Scientist: The surface this minibinder covers is mostly beta strand and adjoining loops, on a helix-turn-helix transcriptional regulator from Streptosporangium, or possibly one domain of it.

The target is: MRTRVVVDSSSGAAGFPESVELRVDPLISERFLMIDGRVAMTGHTSRMAVVRTPALVTLLGELFERVWSQAEPRRREREPLSSLTDQERTVLRMSAEGLTDEVIARHLGLTSRTVRRHMATVMERVGAQSRFQAGVRIAKAGIV

The starting binder is: MSEAKRVLIEVLRRFFGIPEEELRGMSTDSLYLALVEAAERARRSSGSSSSSLSLDFIIPLDR

The predicted pose of the binder on its target:
């Protein structure tokens, strides 16, 4: 089964698992569903029209493809936290314990620059803008 | 019952195995969102993801 989804905001995207092909287009205004390229539905929530005419279904399919091609892929698909390397997990754990990057670097035999790079990678993967926010998202994901 | 409801119920019943009695009385809006949720759950399950069904959605959530 293949499922593609276009939503109108990044906040709406947060409710969908990473396995769903999802894009964002703030300009969409109507609900749409295409089933197997054979039946389309479109319209406002209370009055969706069903379209089965082959020529119209083809046209609506082309419209969906245009919307899809112009929609932005979800920014930074979050990887499962289980995909972090052992070193990335160690850096995160030591940082959560309050150790400075320099102290962490010394314990792991790394440079402070390398530790900062690992931290930046972790924050990017979880979509966090700060170490505090990263810690909150990790706790919500149940990695503790 | 509207044609949109009939199509949504048929897809949910046929491809996702949801009994019609669980769908009876749902609005078109509720059926549409139920189909979105069913498609999400099917992609998570390795045993039920072998369907050839293709679904393309546009969902304005702020409207």
């Amino acid at each position: 089964m293949r499922t593609r989804v276009v939503v109108d905001s990044s906040s709406g995207a947060a409710g969908f698992p990473e396995s769903v092909e999802l894009r964002v287009d703030p300009l969409i205004s109507e609900r749409f569903l295409m089933i197997d390229g054979r039946v389309a539905m479109t319209g406002h929530t209370s009055r969706m029209a069903v379209v089965r005419t082959p020529a119209l279904v083809t046209l609506l399919g082309e419209l969906f493809e245009r919307v899809w091609s112009q929609a932005e892929p979800r920014r930074r698909e979050r990887e499962p936290l289980s995909s972090l390397t052992d070193q990335e997990r160690t850096v995160l754990r030591m940082s959560a314990e309050g150790l400075t990057d320099e102290v962490i670097a010394r314990h792991l035999g790394l440079t402070s620059r390398t530790v900062r790079r690992h931290m930046a990678t972790v924050m990017e993967r979880v979509g966090a803008q700060s170490r505090f926010q990263a810690g909150v998202r990790i706790a919500k994901a149940g990695i503790v | 019952m509207s044609e949109a409801k009939r199509v949504l119920i048929e897809v949910l019943r046929r491809f996702f195995g949801i009994p019609e009695e669980e769908l009876r009385g749902m609005s078109t809006d509720s059926l549409y969102l139920a189909l979105v949720e069913a498609a999400e759950r099917a992609r998570r399950s390795s045993g039920s993801s072998s369907s050839s069904l293709s679904l393309d959605f546009i969902i304005p959530l702020d409207r």

How do they fit together?

Colleague: Two binder helices lie against the target, and binder residues 54 to 59 form a strand that pairs with target R2 to V6 on one side and F32 to D36 on the other. Every structure and outcome here is a computed prediction, with nothing measured in a lab.

Scientist: What happens with Y32Q/L53K?

Colleague: Binder Y32 rests on target R31 and M48 and hydrogen-bonds to the F32 backbone, while binder L53 touches target M1 and pairs with the R2 backbone. Predicted affinity decreases, and the binder cannot be placed reliably. Losing nonpolar contact may be the cause, but either substitution could be responsible. The starting design remains the current lead.

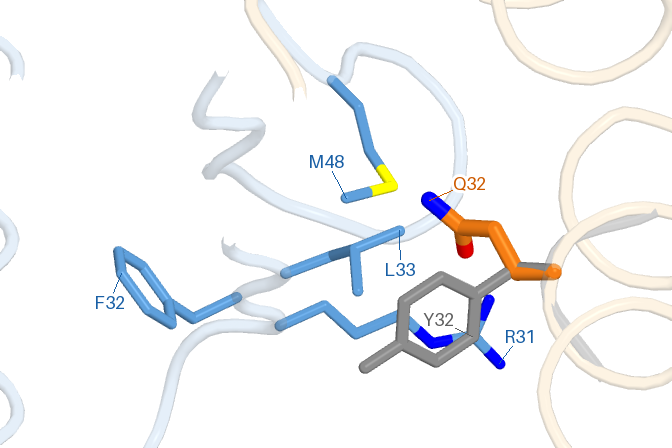
Y32Q is laid onto the earlier design's pose near target R31, F32 and M48, with the old side chain gray, the new one orange and target residues blue. Here and below, any dashes link polar atoms that lie close in one sampled model; the text goes by what most predictions agree on, which may be fewer bonds.

Scientist: And L55V?

Colleague: Binder L55 pairs with the backbone of target R2 and R4, and its side chain meets L33 and I35. The variant shows a decrease in predicted affinity and has no dependable pose. Valine suits strands, but it may be too short for this hydrophobic patch.

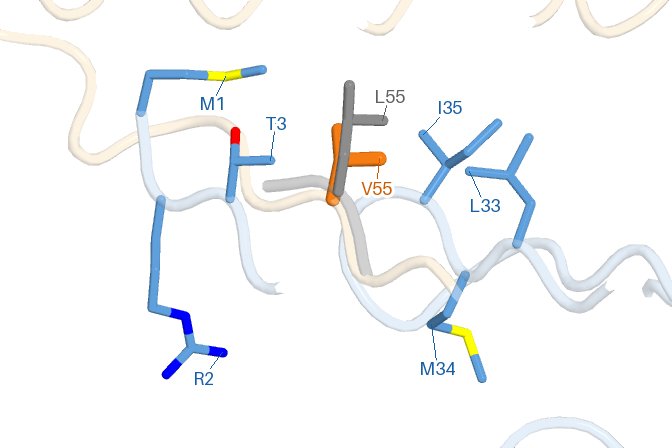
L55V is shown with target R2, L33 and I35.

Scientist: What about A4S/F57R?

Colleague: Binder A4, in the first helix, grazes target M41, M48 and V50. Binder F57 lies against target T3, V5 and L33, with backbone bonds to R4 and V6. Predicted affinity decreases sharply, leaving the placement uncertain. Putting a charge among nonpolar side chains is the likelier problem, though A4S may contribute.

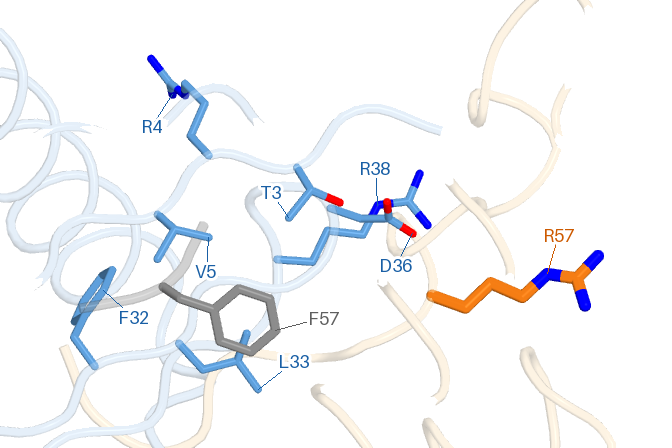
F57R is laid onto the earlier design's pose near target T3, V5 and L33.

Scientist: How does D56I fare?

Colleague: Binder D56 makes a salt bridge with target R4, pairs with the M34 backbone and touches F64, close to the like charge of E65. There is a large decrease in predicted affinity, with no trustworthy pose. The salt bridge probably matters more than any relief from repulsion.

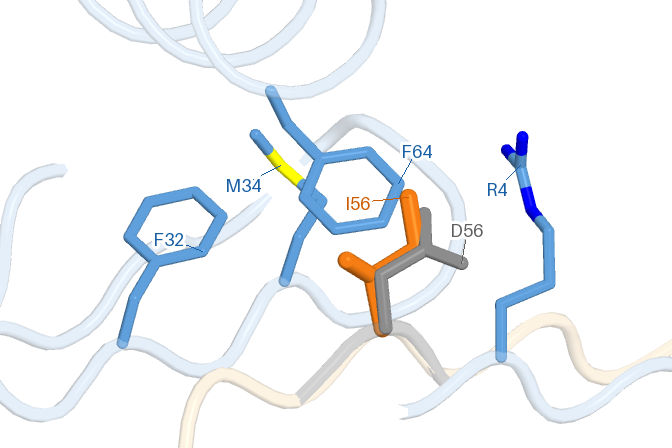
D56I is shown with target R4, M34 and F64.

Scientist: What does R63N do at the binder's tail?

Colleague: Binder R63 only brushes target D8. Predicted affinity is essentially unchanged. The asparagine skims target D8, I28 and S29, and binder S51 gains a contact with target M1. Such light contacts seem to matter little, and the substitution is not kept.

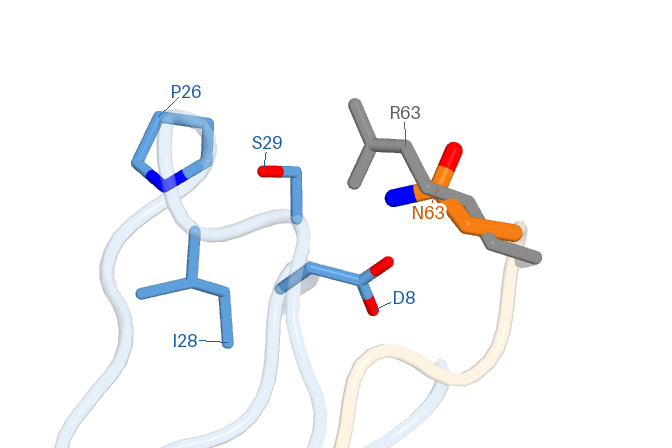
R63N is shown with target D8, I28 and S29.

Scientist: And I58F, back in the strand?

Colleague: Binder I58 sits against target I28, F32 and F64 and pairs with the F32 backbone. Predicted affinity holds about level. Phenylalanine keeps those contacts and reaches target V6 and V67. Binder I59 also meets target F16, while binder D62 loses its backbone bond to target D8. The pocket apparently accepts a ring without rewarding it, so isoleucine stays.

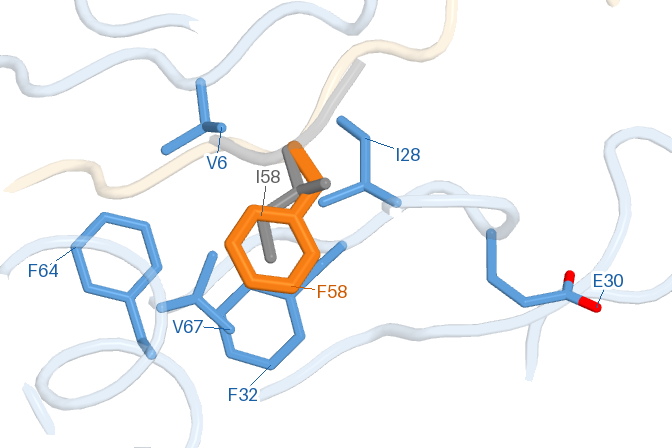
I58F is shown with target V6, I28, F32, F64 and V67.

Scientist: What about L55W?

Colleague: This again replaces the leucine lying against target L33 and I35. Predicted affinity decreases, and no pose is reliable. Since the smaller valine also does worse, the site probably selects for leucine's size and shape beyond simple hydrophobicity.

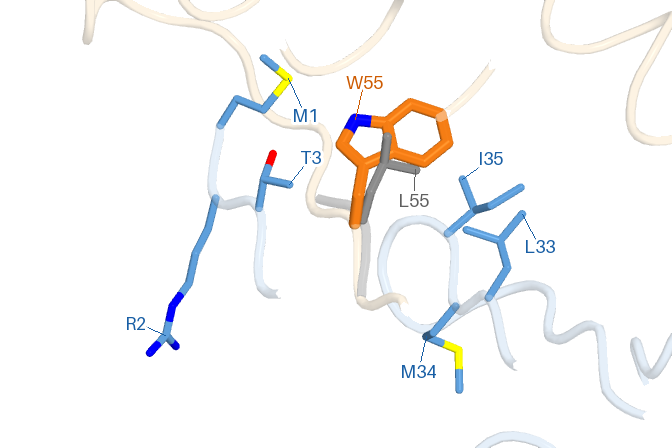
L55W is shown with target R2, L33 and I35.

Scientist: What comes of T28V?

Colleague: Binder T28, in the second helix, is only just in contact with target T45 and M48. Predicted affinity increases, making this variant the current lead. Valine settles against target M48. It has nearly the shape of threonine, with a methyl in place of the hydroxyl, which likely suits the nonpolar methionine.

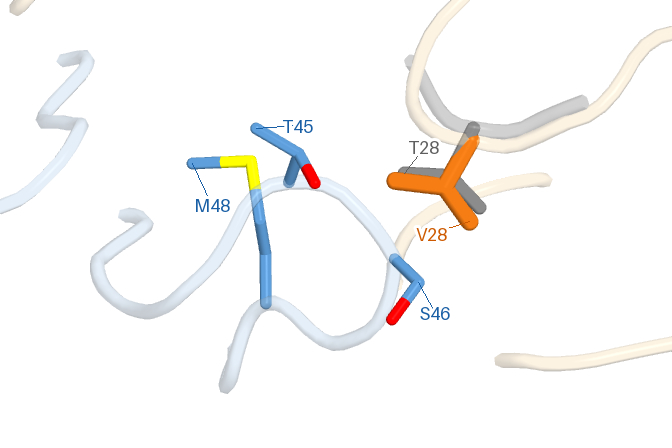
T28V is shown with target T45, S46 and M48.

Scientist: And L55V on this new background?

Colleague: The leucine still contacts target L33 and I35 and pairs with R2 and R4. Against the current lead, predicted affinity decreases steeply, and the pose is again uncertain. The helix substitution evidently does not make up for a shorter side chain here.

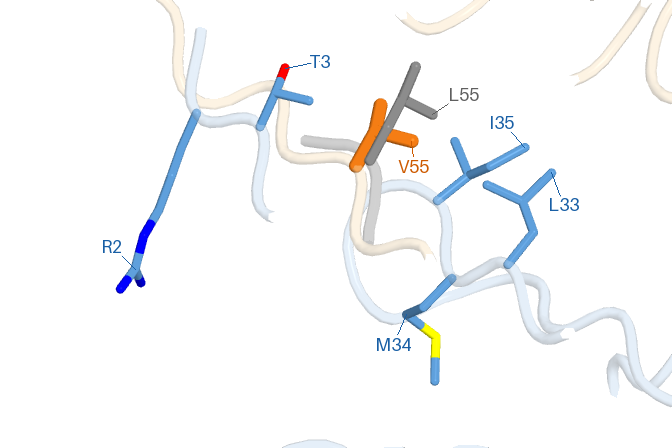
L55V is shown with target T3, L33 and I35.

Scientist: How about Y32A/I58N?

Colleague: Binder Y32 covers target R31 and M48, and binder I58 sits among target I28, F32 and F64. The decrease in predicted affinity is large, with no convincing placement. A polar amide in that hydrophobic pocket is a plausible cause, but its effect cannot be separated from the loss of the tyrosine ring.

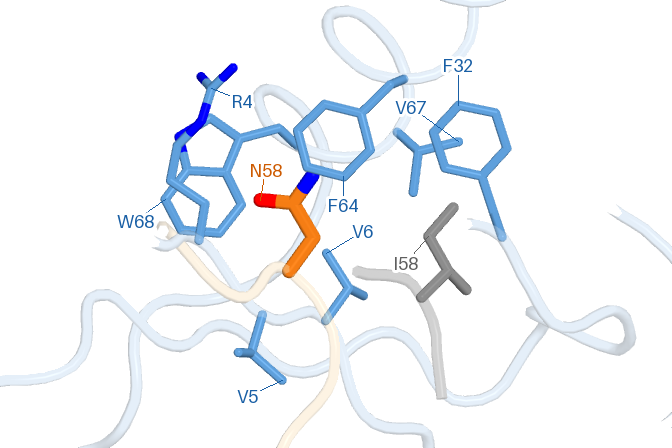
I58N is laid onto the earlier design's pose near target V6, F32 and F64.

Scientist: And I58F/R63K?

Colleague: Binder I58 occupies that same pocket, and binder R63 lightly touches target D8. Predicted affinity hardly moves, so neither substitution is kept. The ring again adds target V6 and V67, and the lysine rests on target S29. Both positions appear to have some latitude.

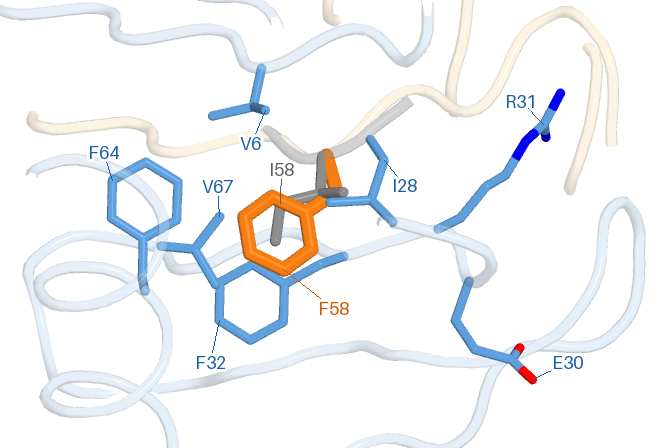
I58F is shown with target V6, I28, F32, F64 and V67.

Scientist: What does F57L do?

Colleague: The ring of binder F57 spans target T3, V5 and L33. Predicted affinity decreases greatly. Leucine keeps the backbone pairing and the contacts with target V5 and L33, but loses T3. In the second helix, binder Y32 and L35 now meet target L33, binder V28 and Y32 lose target M48, and that tyrosine also leaves target R31. The ring may therefore help to position the helix as well as filling its own site.

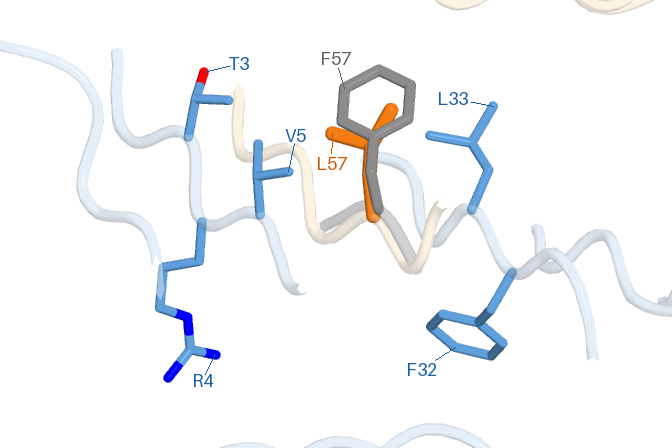
F57L is shown with target T3, V5 and L33.

Scientist: What about S52V/I59L?

Colleague: Binder S52, in the loop before the strand, grazes target D36. Binder I59 touches target V5 and pairs with the V6 backbone. Predicted affinity decreases by a wide margin, although both new residues keep those contacts. Binder Y32 loses target R31, and binder S51 loses its backbone bond to target M1. These differences do not clearly explain so large an effect, or show which substitution causes it.

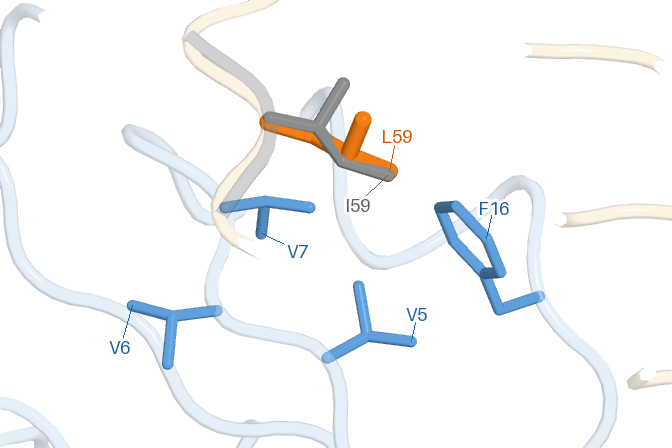
I59L is shown with target V5, V6, V7 and F16.

Scientist: How does R43K fare?

Colleague: In the current lead, R43 of the second helix lies against target T3 and V20 and hydrogen-bonds to the S19 backbone. The result is an increase in predicted affinity, so R43K is carried forward with T28V. Lysine touches target S19 and V20 and bonds to S19 through its own backbone. Its slimmer tip may fit more easily with the same charge, but the contacts give no clear reason.

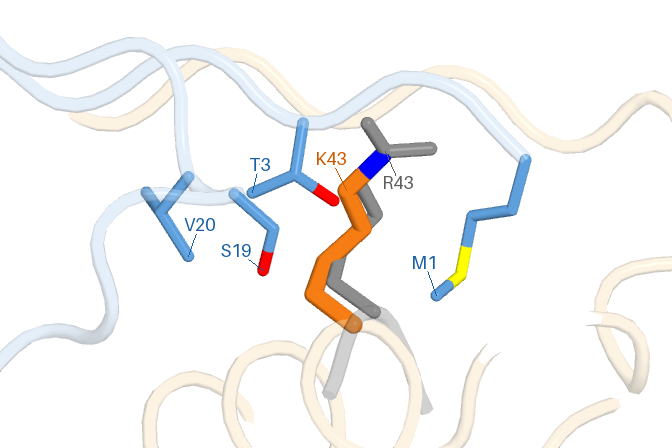
R43K is shown with target T3, S19 and V20.

Scientist: And Y32M/S54R?

Colleague: Binder Y32 still contacts target R31, M48 and the F32 backbone. Binder S54, at the start of the strand, hydrogen-bonds to target R2 and, through its backbone, to D36. Predicted affinity increases, and both substitutions join the current lead. Methionine keeps only target R31, while arginine retains the backbone bonds and lies against target D36.

Elsewhere, binder L33 gains target F16, binder V36 gains target V5, and binder E40 trades target P17 for a hydrogen bond to S19. Binder V11 and D29 lose target I35 and T45, respectively. A flexible methionine may let the helix resettle, and a positive charge may suit target D36, but neither substitution can be credited alone.

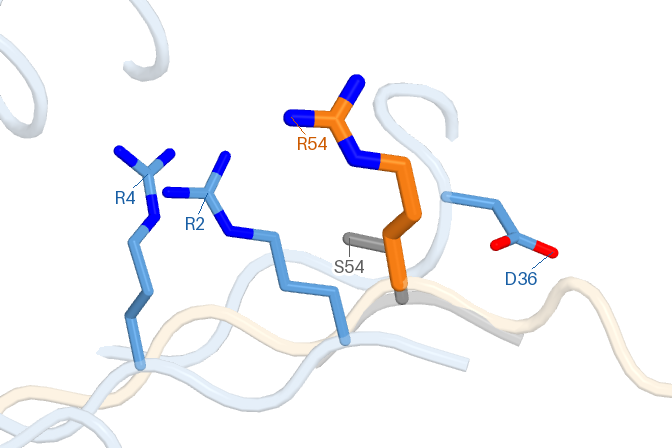
S54R is shown with target R2, R4 and D36.

Scientist: What happens with D62N?

Colleague: Binder D62, in the tail, sits against the like-charged target D8, bonds to it through the backbone and hydrogen-bonds to target S9. Predicted affinity stays about the same, and the aspartate is retained. Asparagine keeps those contacts without the charge, which suggests that the repulsion costs little.

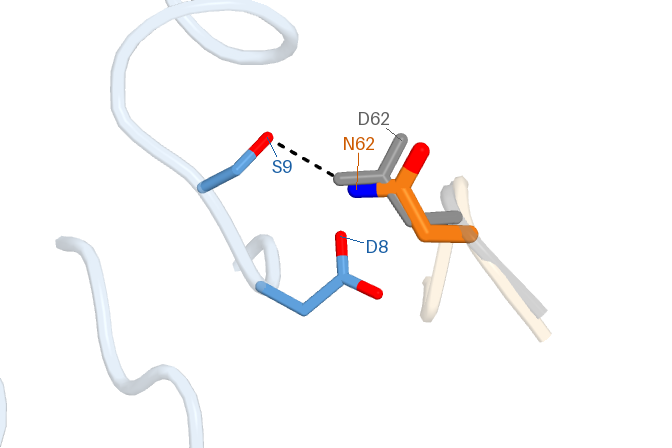
D62N is shown with target D8 and S9.

Scientist: Which design comes out best overall?

Colleague: The one carrying T28V/Y32M/R43K/S54R, whose predicted affinity is far above that of the start and whose interface is modelled with confidence.

Its sequence is: MSEAKRVLIEVLRRFFGIPEEELRGMSVDSLMLALVEAAERAKRSSGSSSSSLRLDFIIPLDR

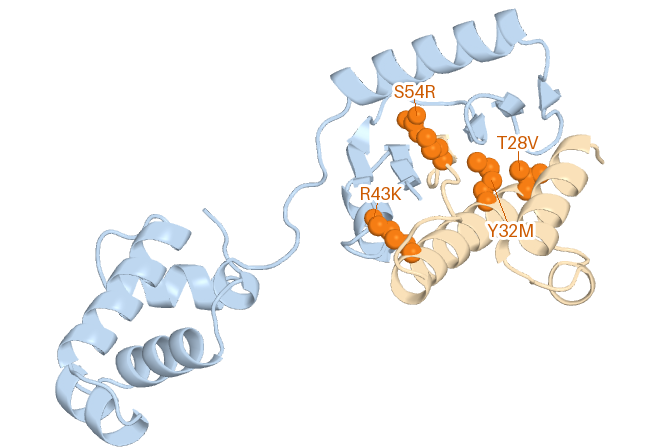
The whole final complex is shown with the target pale blue, the binder pale orange and the side chains that differ from the start as orange spheres.

Scientist: So what does this target want from a binder?

Colleague: The predictions favor a strand paired with the target along both edges and carrying closely fitted side chains. That means leucine at binder position 55 against target L33 and I35, aspartate at 56 for target R4, and phenylalanine at 57 over target T3, V5 and L33. Position 58 takes isoleucine or phenylalanine against target I28, F32 and F64.

Around that core, they favor valine at binder position 28 beside target M48, lysine at 43, and methionine at 32 together with arginine at 54. Positions 62 and 63 tolerate the polar substitutions tried.

They argue against shrinking or enlarging binder L55, making D56 hydrophobic, or giving up the F57 ring. The pairs Y32Q/L53K, Y32A/I58N and S52V/I59L are also disfavored, though the blame within each is unresolved. Along this strand, even a substitution that looks conservative can cost a great deal of predicted affinity.